# Antibody swaps at a helix-and-loop site on bacterial hemerythrin

A proline at the start of a helix marks this site on bacterial hemerythrin, where it meets both chains of an antibody Fv. Every structure and binding outcome described here is a computed prediction, with no measurement behind it.

Target sequence: MAEADIAVLDVRSMPPAVRHGNIFARFESLQSGEHFVLVNDHDPKPLYYQFAAEQAGRFSWTYLEEGPEVWRVRIGRSA

Starting Fv: VH: EVQLQESGPSLVKPSQTLSLTCSVTGDSITRNDWSWIRKFPGNKLEYMGYISRRGYTDYHPSLKSRISITRDTSKNQYYLQLNSVTTEDTATYYCASEDLFVWGAGTTVTVSS VL: DIVLTQSPATLSVTPGDSVSLSCRASQSKRIIVHWYQQKSHESPRLLIKYTKILDSGIPSRFSGSGSGTDFTLSINSVETEDFGMYFCQQSDHYMATFGGGTKLEIK

Predicted starting complex, target first:
Amino acid sequence: MAEADIAVLDVRSMPPAVRHGNIFARFESLQSGEHFVLVNDHDPKPLYYQFAAEQAGRFSWTYLEEGPEVWRVRIGRSA
Amino acid sequence: EVQLQESGPSLVKPSQTLSLTCSVTGDSITRNDWSWIRKFPGNKLEYMGYISRRGYTDYHPSLKSRISITRDTSKNQYYLQLNSVTTEDTATYYCASEDLFVWGAGTTVTVSS
Amino acid sequence: DIVLTQSPATLSVTPGDSVSLSCRASQSKRIIVHWYQQKSHESPRLLIKYTKILDSGIPSRFSGSGSGTDFTLSINSVETEDFGMYFCQQSDHYMATFGGGTKLEIK
Repeated sequence: MAEADIAVLDVRSMPPAVRHGNIFARFESLQSGEHFVLVNDHDPKPLYYQFAAEQAGRFSWTYLEEGPEVWRVRIGRSA
Repeated sequence: EVQLQESGPSLVKPSQTLSLTCSVTGDSITRNDWSWIRKFPGNKLEYMGYISRRGYTDYHPSLKSRISITRDTSKNQYYLQLNSVTTEDTATYYCASEDLFVWGAGTTVTVSS
Repeated sequence: DIVLTQSPATLSVTPGDSVSLSCRASQSKRIIVHWYQQKSHESPRLLIKYTKILDSGIPSRFSGSGSGTDFTLSINSVETEDFGMYFCQQSDHYMATFGGGTKLEIK
């Protein structure tokens, strides 16, 4: 987890249309028990519900920072 | 509470440019992403495009050659410009938050000679 | 582009009937839908967000369900105030697409 503690995906500089695809690609690259930290410029609720719809039982979601300017969410792949 | 209000002309002649303003109250436009949507006669809705809080824009592919969405953060307003209009651009135009949870009241624009 | 197909185009019912409105997506990947009601001369009103979540202030007779490509708005015991247009909408957070709408009208 040392490498995962610094594994950050900051999407704020990405065009909005490509953010979710990149986030899901990062999630699919995880092994069980690994995580990354998403950095976003707003609450990523749509993303959460996409995970809940498609990855139920396979992901974890923990807010680390809740805005108003910066939102950080630890997204993990469950064992 | 965030509120949005559209303003602009109700009648535009073919080949002219349609220009609309969305005035936003209750929050700074730099803290959200913002959209333009239109509803045609016959109740079809079309998402036209957005401007993000960092100023990125993206547009419906059919409109890319003639649409522009801009903003003025000092006025807390964002704008729609649609060039070279035809009668097929007659619609009710709405501004909305990008998630489409908050909408303006809409403004009807007729394109006619 | 993701296409949302709503059916039926028109649904004629008597107040008190229970109804279901269909929205079908052209792909199943990452689809969540929102549902809107629009009455004549009004802007769209959000009813259901994120497929299943009732928006604040919306009567509990409305509900949403579905996954993959098939989504449903249900109205249990239609009231006279419910007549109007209903739209489903999806986006991958940006660049939304809408269904063609279902008109709910009195029989």

Antibody residues are labelled HC (heavy chain) or LC (light chain), and unlabelled residues belong to the target. Numbering runs sequentially along each chain, not by an antibody scheme.

At the start, HC Tyr50, HC Tyr56 and LC Tyr94 gather around that proline, Pro16. HC Arg53 and HC Arg54 reach the acidic loop residue Asp41. The light chain covers a helical surface that includes His20, Phe24, Pro46, Tyr49 and Gln50. Each design modifies the best design so far, and its swaps carry forward only if it improves on that design.

## 1. HC Y56W and LC I32P/Y94G

Relative to the starting Fv, HC Y56W with LC I32P/Y94G is predicted to disfavor complex formation. HC Trp56 lies against Pro15 and Pro16 but lacks the tyrosine's hydrogen bond to the Ser13 backbone. LC Pro32 keeps Gln50 and loses Tyr49, while LC Gly94 gives up Pro16. Hydrogen bonds to Asp41 and Gln50 also disappear elsewhere, so the cost may be spread widely.

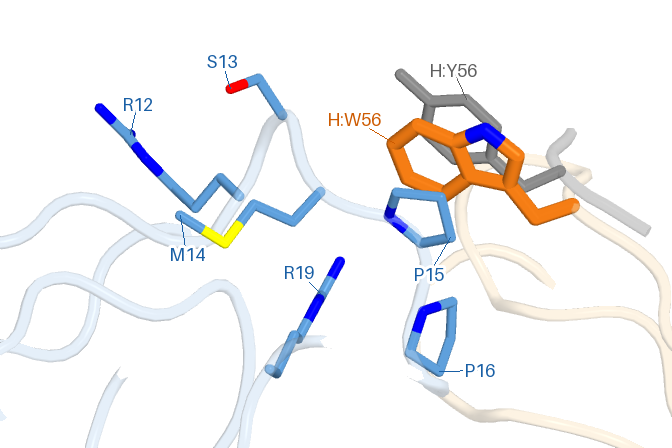
HC Y56W is shown near Ser13, Pro15 and Pro16, with the old side chain gray, the new one orange and target residues blue. In every panel, a dashed line is a polar contact in that particular model; the discussion ignores those that don't recur across predictions.

## 2. HC R53G/R54G

Applied to the starting Fv, HC R53G/R54G strongly disfavors predicted binding. Before the swaps, HC Arg53 rests against Asp41 and His42 and hydrogen-bonds to the Asp41 backbone, while HC Arg54 forms a salt bridge with Asp41. The variant has no reliable placement on the target. Two glycines remove these positive charges and probably loosen the loop as well.

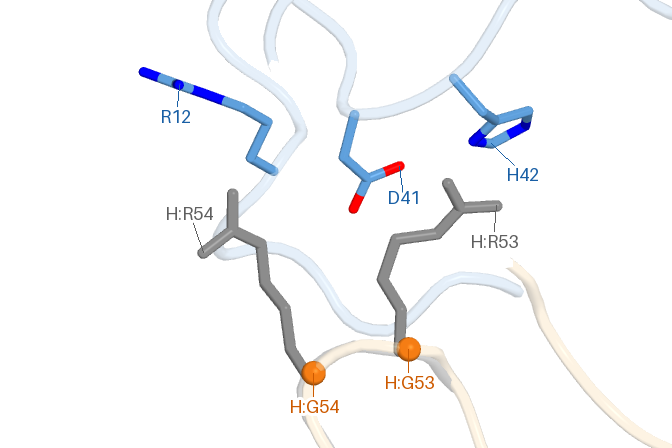
HC R53G/R54G is laid onto the earlier design's pose beside Arg12, Asp41 and His42.

## 3. LC I32V/D92G/Y94M

With LC I32V/D92G/Y94M, the Fv is expected to bind much more loosely than the starting design. Its position becomes uncertain, leaving only the old contacts as a guide. Valine shortens the side chain facing Tyr49 and Gln50, glycine deletes a hydrogen-bond partner of Gln50, and methionine replaces a ring on Pro16.

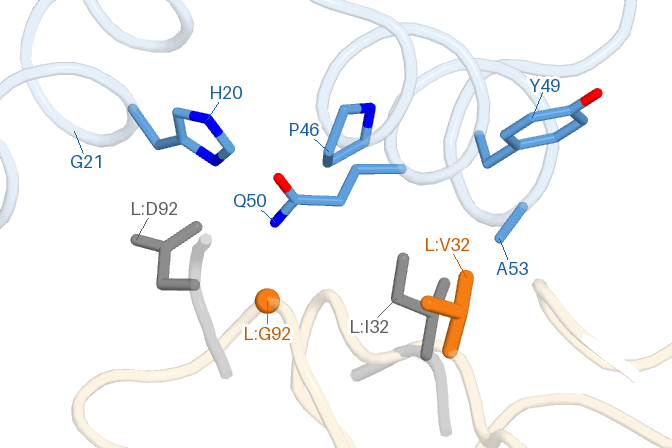
LC I32V/D92G appears with His20, Pro46, Tyr49 and Gln50.

## 4. HC S52G and LC R30Y/I31P

Following HC S52G and LC R30Y/I31P, the modelled complex is far less stable, and its geometry cannot be trusted. The original LC Arg30 lies along Phe24, Gln50 and Glu54 and bonds to the latter two through its backbone. The other two positions make little or no contact. A bulky ring followed by a proline may distort this light-chain loop.

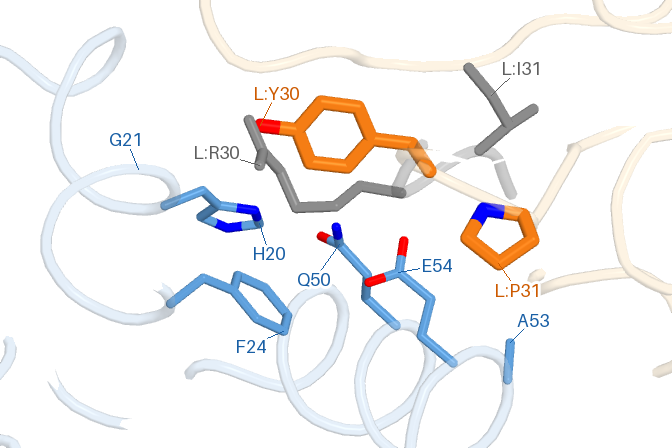
LC R30Y/I31P is drawn near Phe24, Gln50 and Glu54.

## 5. HC R53Y/Y56E and LC Y94H

Compared with the starting Fv, HC R53Y/Y56E with LC Y94H is predicted to disfavor complex formation heavily. No dependable arrangement emerges. The swaps remove a positive charge beside Asp41 and replace two tyrosines on Pro16 with more polar residues. Glutamate in particular seems ill suited to covering a nonpolar proline ring.

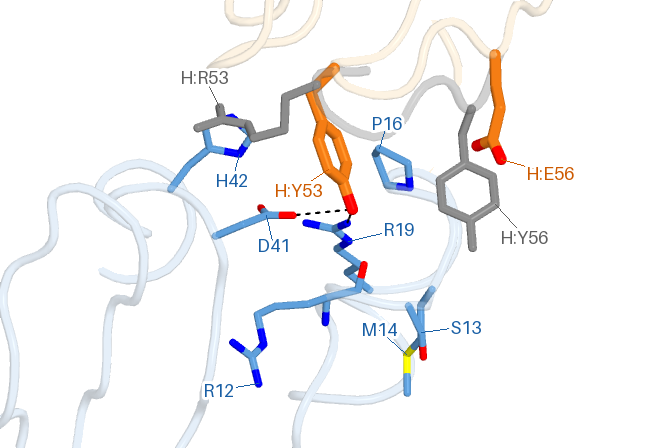
HC R53Y/Y56E is shown with Ser13, Pro16, Asp41 and His42.

## 6. HC R54Y/Y56W and LC Y50Q

Introduced into the starting Fv, HC R54Y/Y56W with LC Y50Q greatly disfavors computed binding. The new contacts are unresolved, but HC Tyr54 cannot reproduce the salt bridge to Asp41, and HC Trp56 adds bulk near Ser13 and Pro16. LC Gln50 replaces a ring that spans Lys45, Pro46 and Tyr49. Any of these changes could contribute.

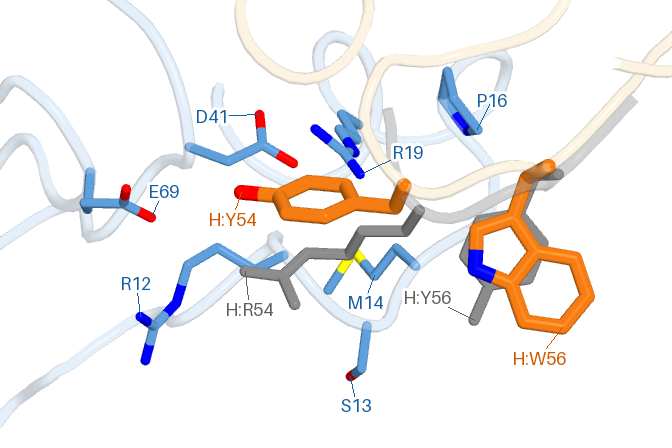
HC R54Y/Y56W is laid onto the earlier design's pose near Arg12, Ser13, Pro16 and Asp41.

## 7. LC K29H/I32V/Y50R

LC K29H/I32V/Y50R is predicted to give a much looser binder than the starting Fv, with no well-defined bound position. The original LC Lys29 only grazes Glu54, whereas LC Ile32 and LC Tyr50 both press on Tyr49. The swaps plausibly weaken that packing and bring a positive charge close to Lys45.

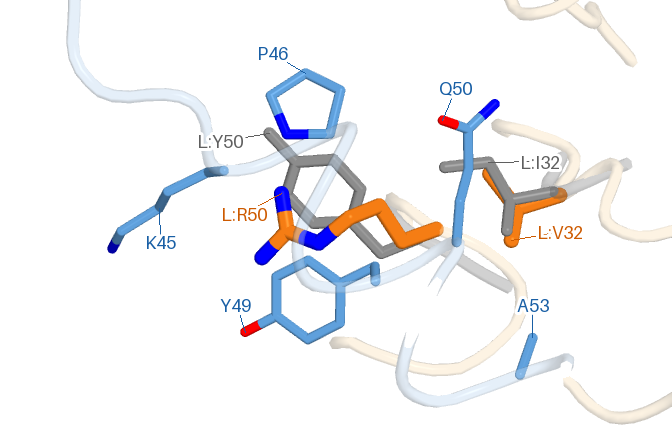
LC I32V/Y50R is laid onto the earlier design's pose beside Lys45, Pro46, Tyr49 and Gln50.

## 8. LC D92Y/H93N/Y94P

After LC D92Y/H93N/Y94P, the modelled complex is more stable. LC Tyr92 trades the aspartate's hydrogen bond with Gln50 for packing against His20 and Pro46. LC Asn93 leaves His20, and LC Pro94 meets Ala17 instead of Pro16. HC Tyr50 gains a hydrogen bond to the Ala17 backbone and HC Ser52 settles against Pro16, although HC Arg53 loses its bond to the Asp41 backbone.

A ring bridging two helical stretches is a plausible source of the gain, but the swaps are not tested separately. All three carry forward in the best design so far.

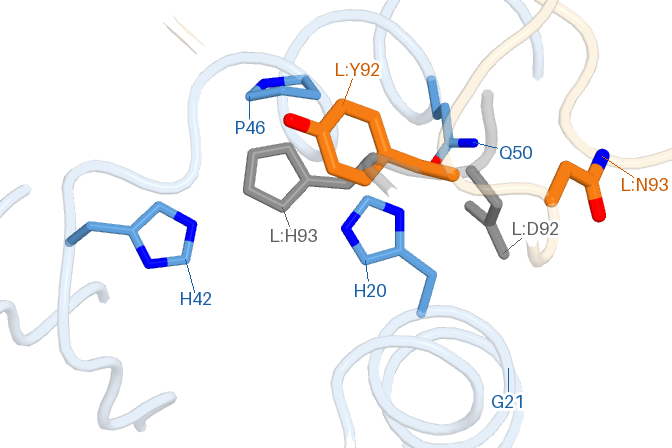
LC D92Y/H93N appears with His20, Pro46 and Gln50.

## 9. HC S52M and LC K29N/I32L

Relative to design 8, HC S52M with LC K29N/I32L is expected to disfavor complex formation sharply. The model cannot place this Fv with confidence. Methionine may crowd the space where the small HC Ser52 meets Pro16, and leucine's different branching may fit Tyr49 and Gln50 less well. The replaced LC Lys29 makes only a glancing contact with Glu54.

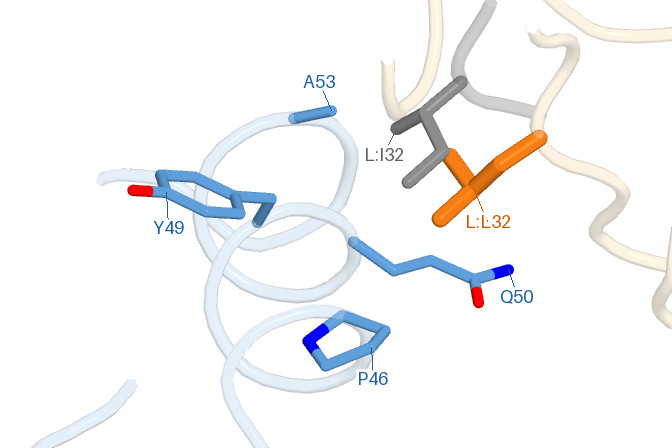
LC I32L is drawn beside Pro46, Tyr49, Gln50 and Ala53.

## 10. HC D33E and LC Y92I

Applied to design 8, HC D33E with LC Y92I disfavors predicted binding. LC Ile92 loses His20 and Pro46 and merely brushes Gln50, while HC position 33 stays marginal to Pro16. HC Tyr50 also loses its bond to Ala17. The missing ring is the likelier cause, and a new hydrogen bond from HC Arg53 to His42 apparently does not compensate.

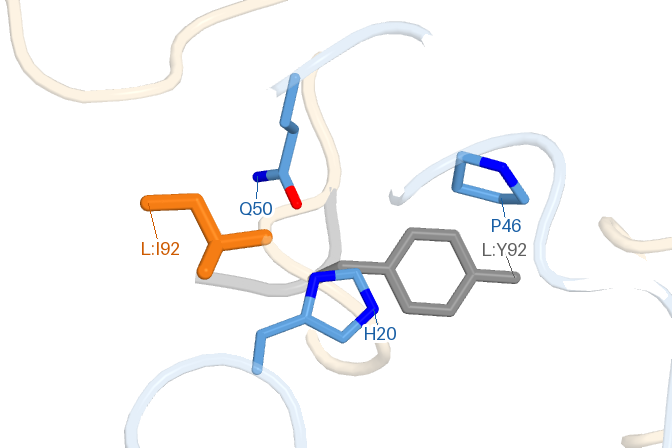
LC Y92I is shown with His20, Pro46 and Gln50.

## 11. HC D33N/Y56R

With HC D33N/Y56R, the Fv is predicted to bind far more loosely than design 8, and its placement is unreliable. In design 8, HC Tyr56 covers the stretch from Ser13 to Pro16 and hydrogen-bonds to the Ser13 backbone. A flexible, charged arginine probably matches that surface poorly, though the loss of charge at HC position 33 may also matter.

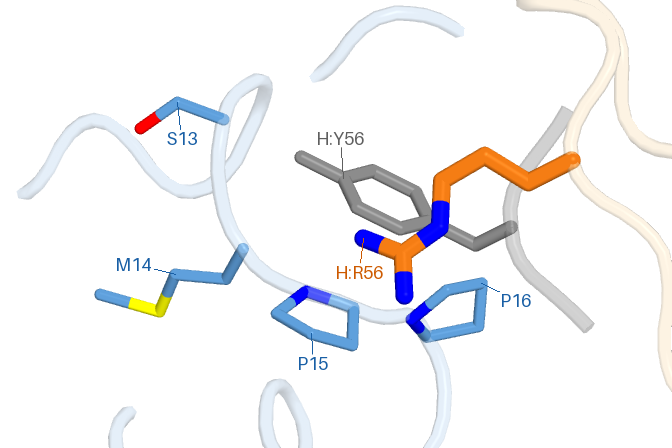
HC Y56R appears alongside Ser13, Met14, Pro15 and Pro16.

## 12. HC S52N/Y56L and LC P94H

Following HC S52N/Y56L and LC P94H, the computed complex is much less stable than that of design 8. All three new residues touch Pro16, but HC Leu56 gives up Ser13, Met14 and Pro15, and LC His94 leaves Ala17. The Asp41 salt bridge passes from HC Arg54 to HC Arg53. Contact with Pro16 seems a poor substitute for covering its neighbors too.

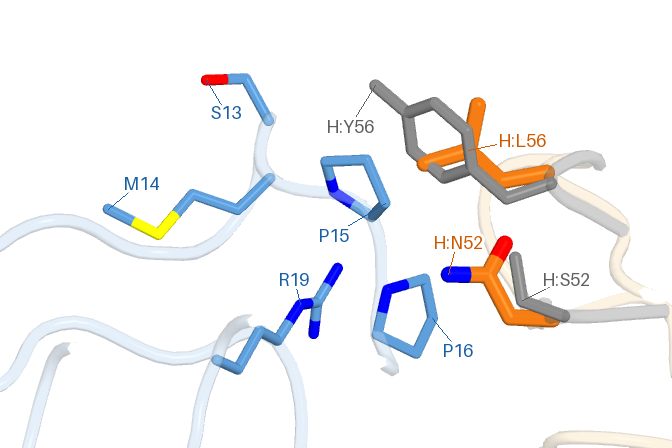
HC S52N/Y56L is drawn near Ser13, Met14, Pro15 and Pro16.

## 13. HC Y50F/Y56F

Relative to design 8, HC Y50F/Y56F is predicted to leave complex formation about unchanged. Both rings keep their packing, while the hydrogen bonds to the Ala17 and Ser13 backbones vanish with the hydroxyls. Those bonds appear to add little, perhaps because water satisfies the same groups in the unbound proteins. Design 8 remains the best design so far.

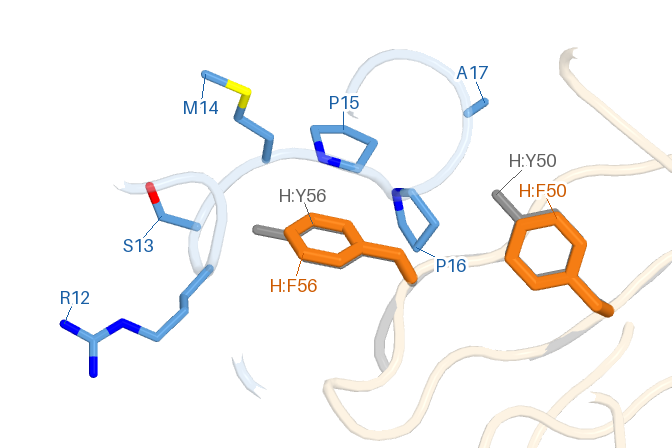
HC Y50F/Y56F is shown with the target stretch from Arg12 to Ala17.

## 14. HC Y50A and LC S91A

Applied to design 8, HC Y50A with LC S91A favors predicted binding. HC Ala50 no longer reaches Pro16 or Ala17, but HC Asp58 now lies against Pro15 and Pro16 and takes over the hydrogen bond to the Ala17 backbone. Removing the ring may let this carboxylate approach the start of the helix, where free backbone NH groups suit a negative charge.

LC position 91 only skims Gln50 before and after, although a contribution cannot be excluded. The gain comes despite the loss of the HC Arg54 salt bridge to Asp41 and the HC Tyr56 bond to Ser13. Both swaps carry forward.

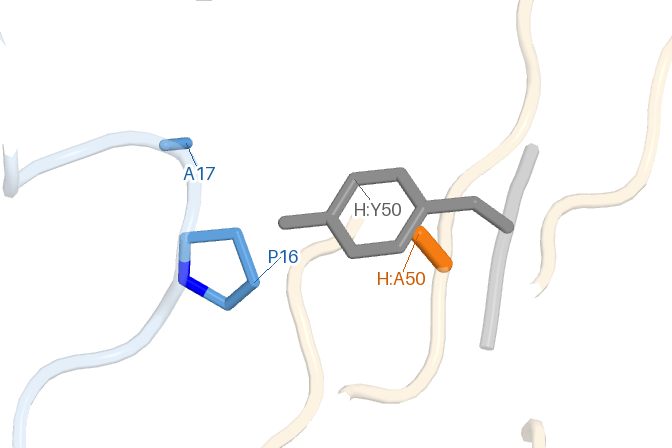
HC Y50A appears beside Pro16 and Ala17.

## 15. HC R53K and LC I31R/Y92F

HC R53K with LC I31R/Y92F is expected to give a much looser binder than design 14. There, HC Arg53 forms a salt bridge with Asp41 and a hydrogen bond with His42. Lysine touches both but bonds only to the Asp41 backbone. LC Phe92 retains His20 and Pro46, LC Arg31 makes no lasting contact, and HC Asp58 slips off both prolines. Arginine's branched head may matter beyond its charge, though that swap is not isolated.

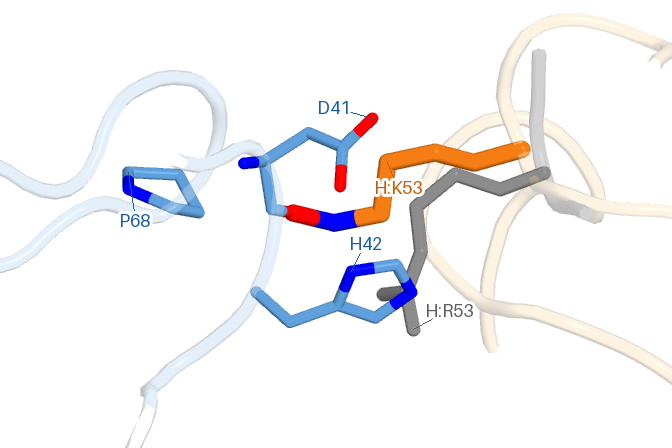
HC R53K is drawn with Asp41, His42 and Pro68.

## 16. HC R53Y/T57S

After HC R53Y/T57S, the modelled complex is far less stable than that of design 14. HC Tyr53 hydrogen-bonds to Asp41 but forfeits the salt bridge and the contact with His42. HC Ser57 loses a faint contact with Pro15, while HC Arg54 withdraws from Asp41 and HC Asp58 from Pro16. The loss of arginine is again a likely contributor.

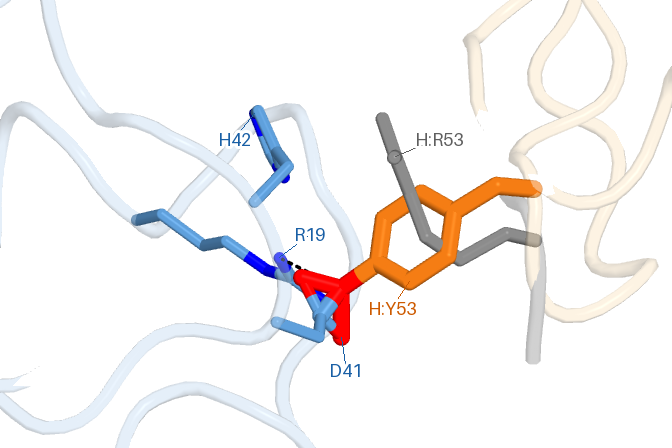
HC R53Y is shown near Arg19, Asp41 and His42.

## 17. HC S52G and LC R30T

Relative to design 14, HC S52G with LC R30T is predicted to disfavor complex formation strongly. HC Gly52 leaves Pro16, and HC Asp58 loses both prolines. LC Thr30 touches Gln50 and hydrogen-bonds to Glu54, but lacks the arginine's reach to Phe24 and its backbone bond to Gln50. Losses on either chain could explain the result.

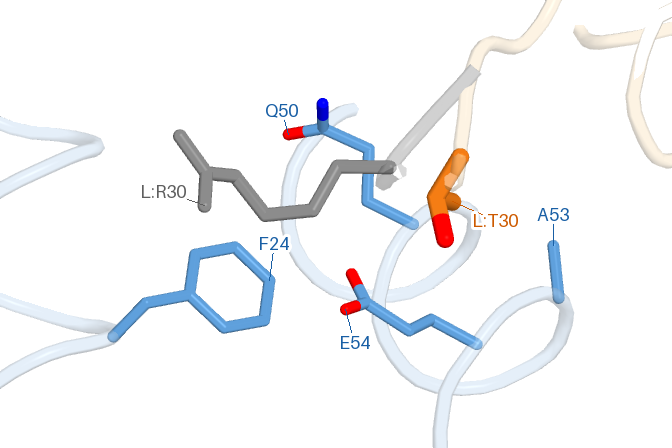
LC R30T appears with Phe24, Gln50, Ala53 and Glu54.

## The resulting Fv and what the site favors

Design 14 is the best overall, with predicted binding far better than that of the starting Fv. It carries HC Y50A and LC S91A/D92Y/H93N/Y94P.

Final Fv: VH: EVQLQESGPSLVKPSQTLSLTCSVTGDSITRNDWSWIRKFPGNKLEYMGAISRRGYTDYHPSLKSRISITRDTSKNQYYLQLNSVTTEDTATYYCASEDLFVWGAGTTVTVSS VL: DIVLTQSPATLSVTPGDSVSLSCRASQSKRIIVHWYQQKSHESPRLLIKYTKILDSGIPSRFSGSGSGTDFTLSINSVETEDFGMYFCQQAYNPMATFGGGTKLEIK

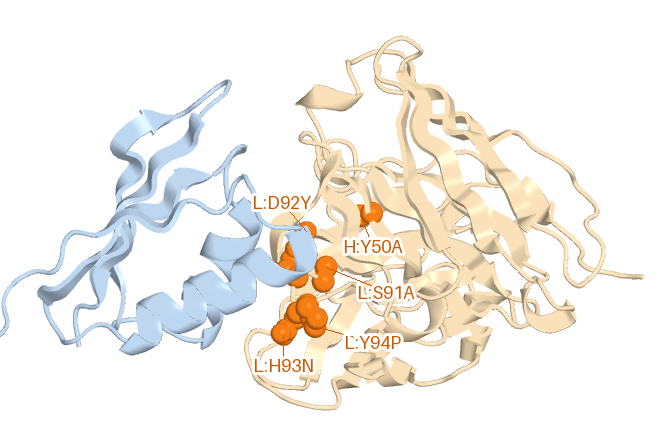
The final complex shows the target in pale blue and the Fv in pale orange, with side chains that differ from the start as orange spheres.

Every design combines swaps, so preferences at single positions remain inferences. Around Pro16, the predictions favor a small serine at HC 52 and tyrosine or phenylalanine at HC 56. They also favor alanine at HC 50, which seems to leave room for HC Asp58 to meet the Ala17 backbone. At Asp41 and His42, they favor arginine at HC 53, supported by HC Arg54.

On the helical surface, the predictions favor tyrosine at LC 92 across His20 and Pro46, accompanied by LC Pro94 against Ala17. The long LC Arg30 reaches Phe24, while LC Ile32, LC Tyr50 and LC Ile53 provide nonpolar packing around Tyr49.

The predictions argue against designs that replace the arginines facing Asp41, put glycine at contact positions, or exchange the rings at HC 56, LC 50 and LC 92 for nonaromatic side chains.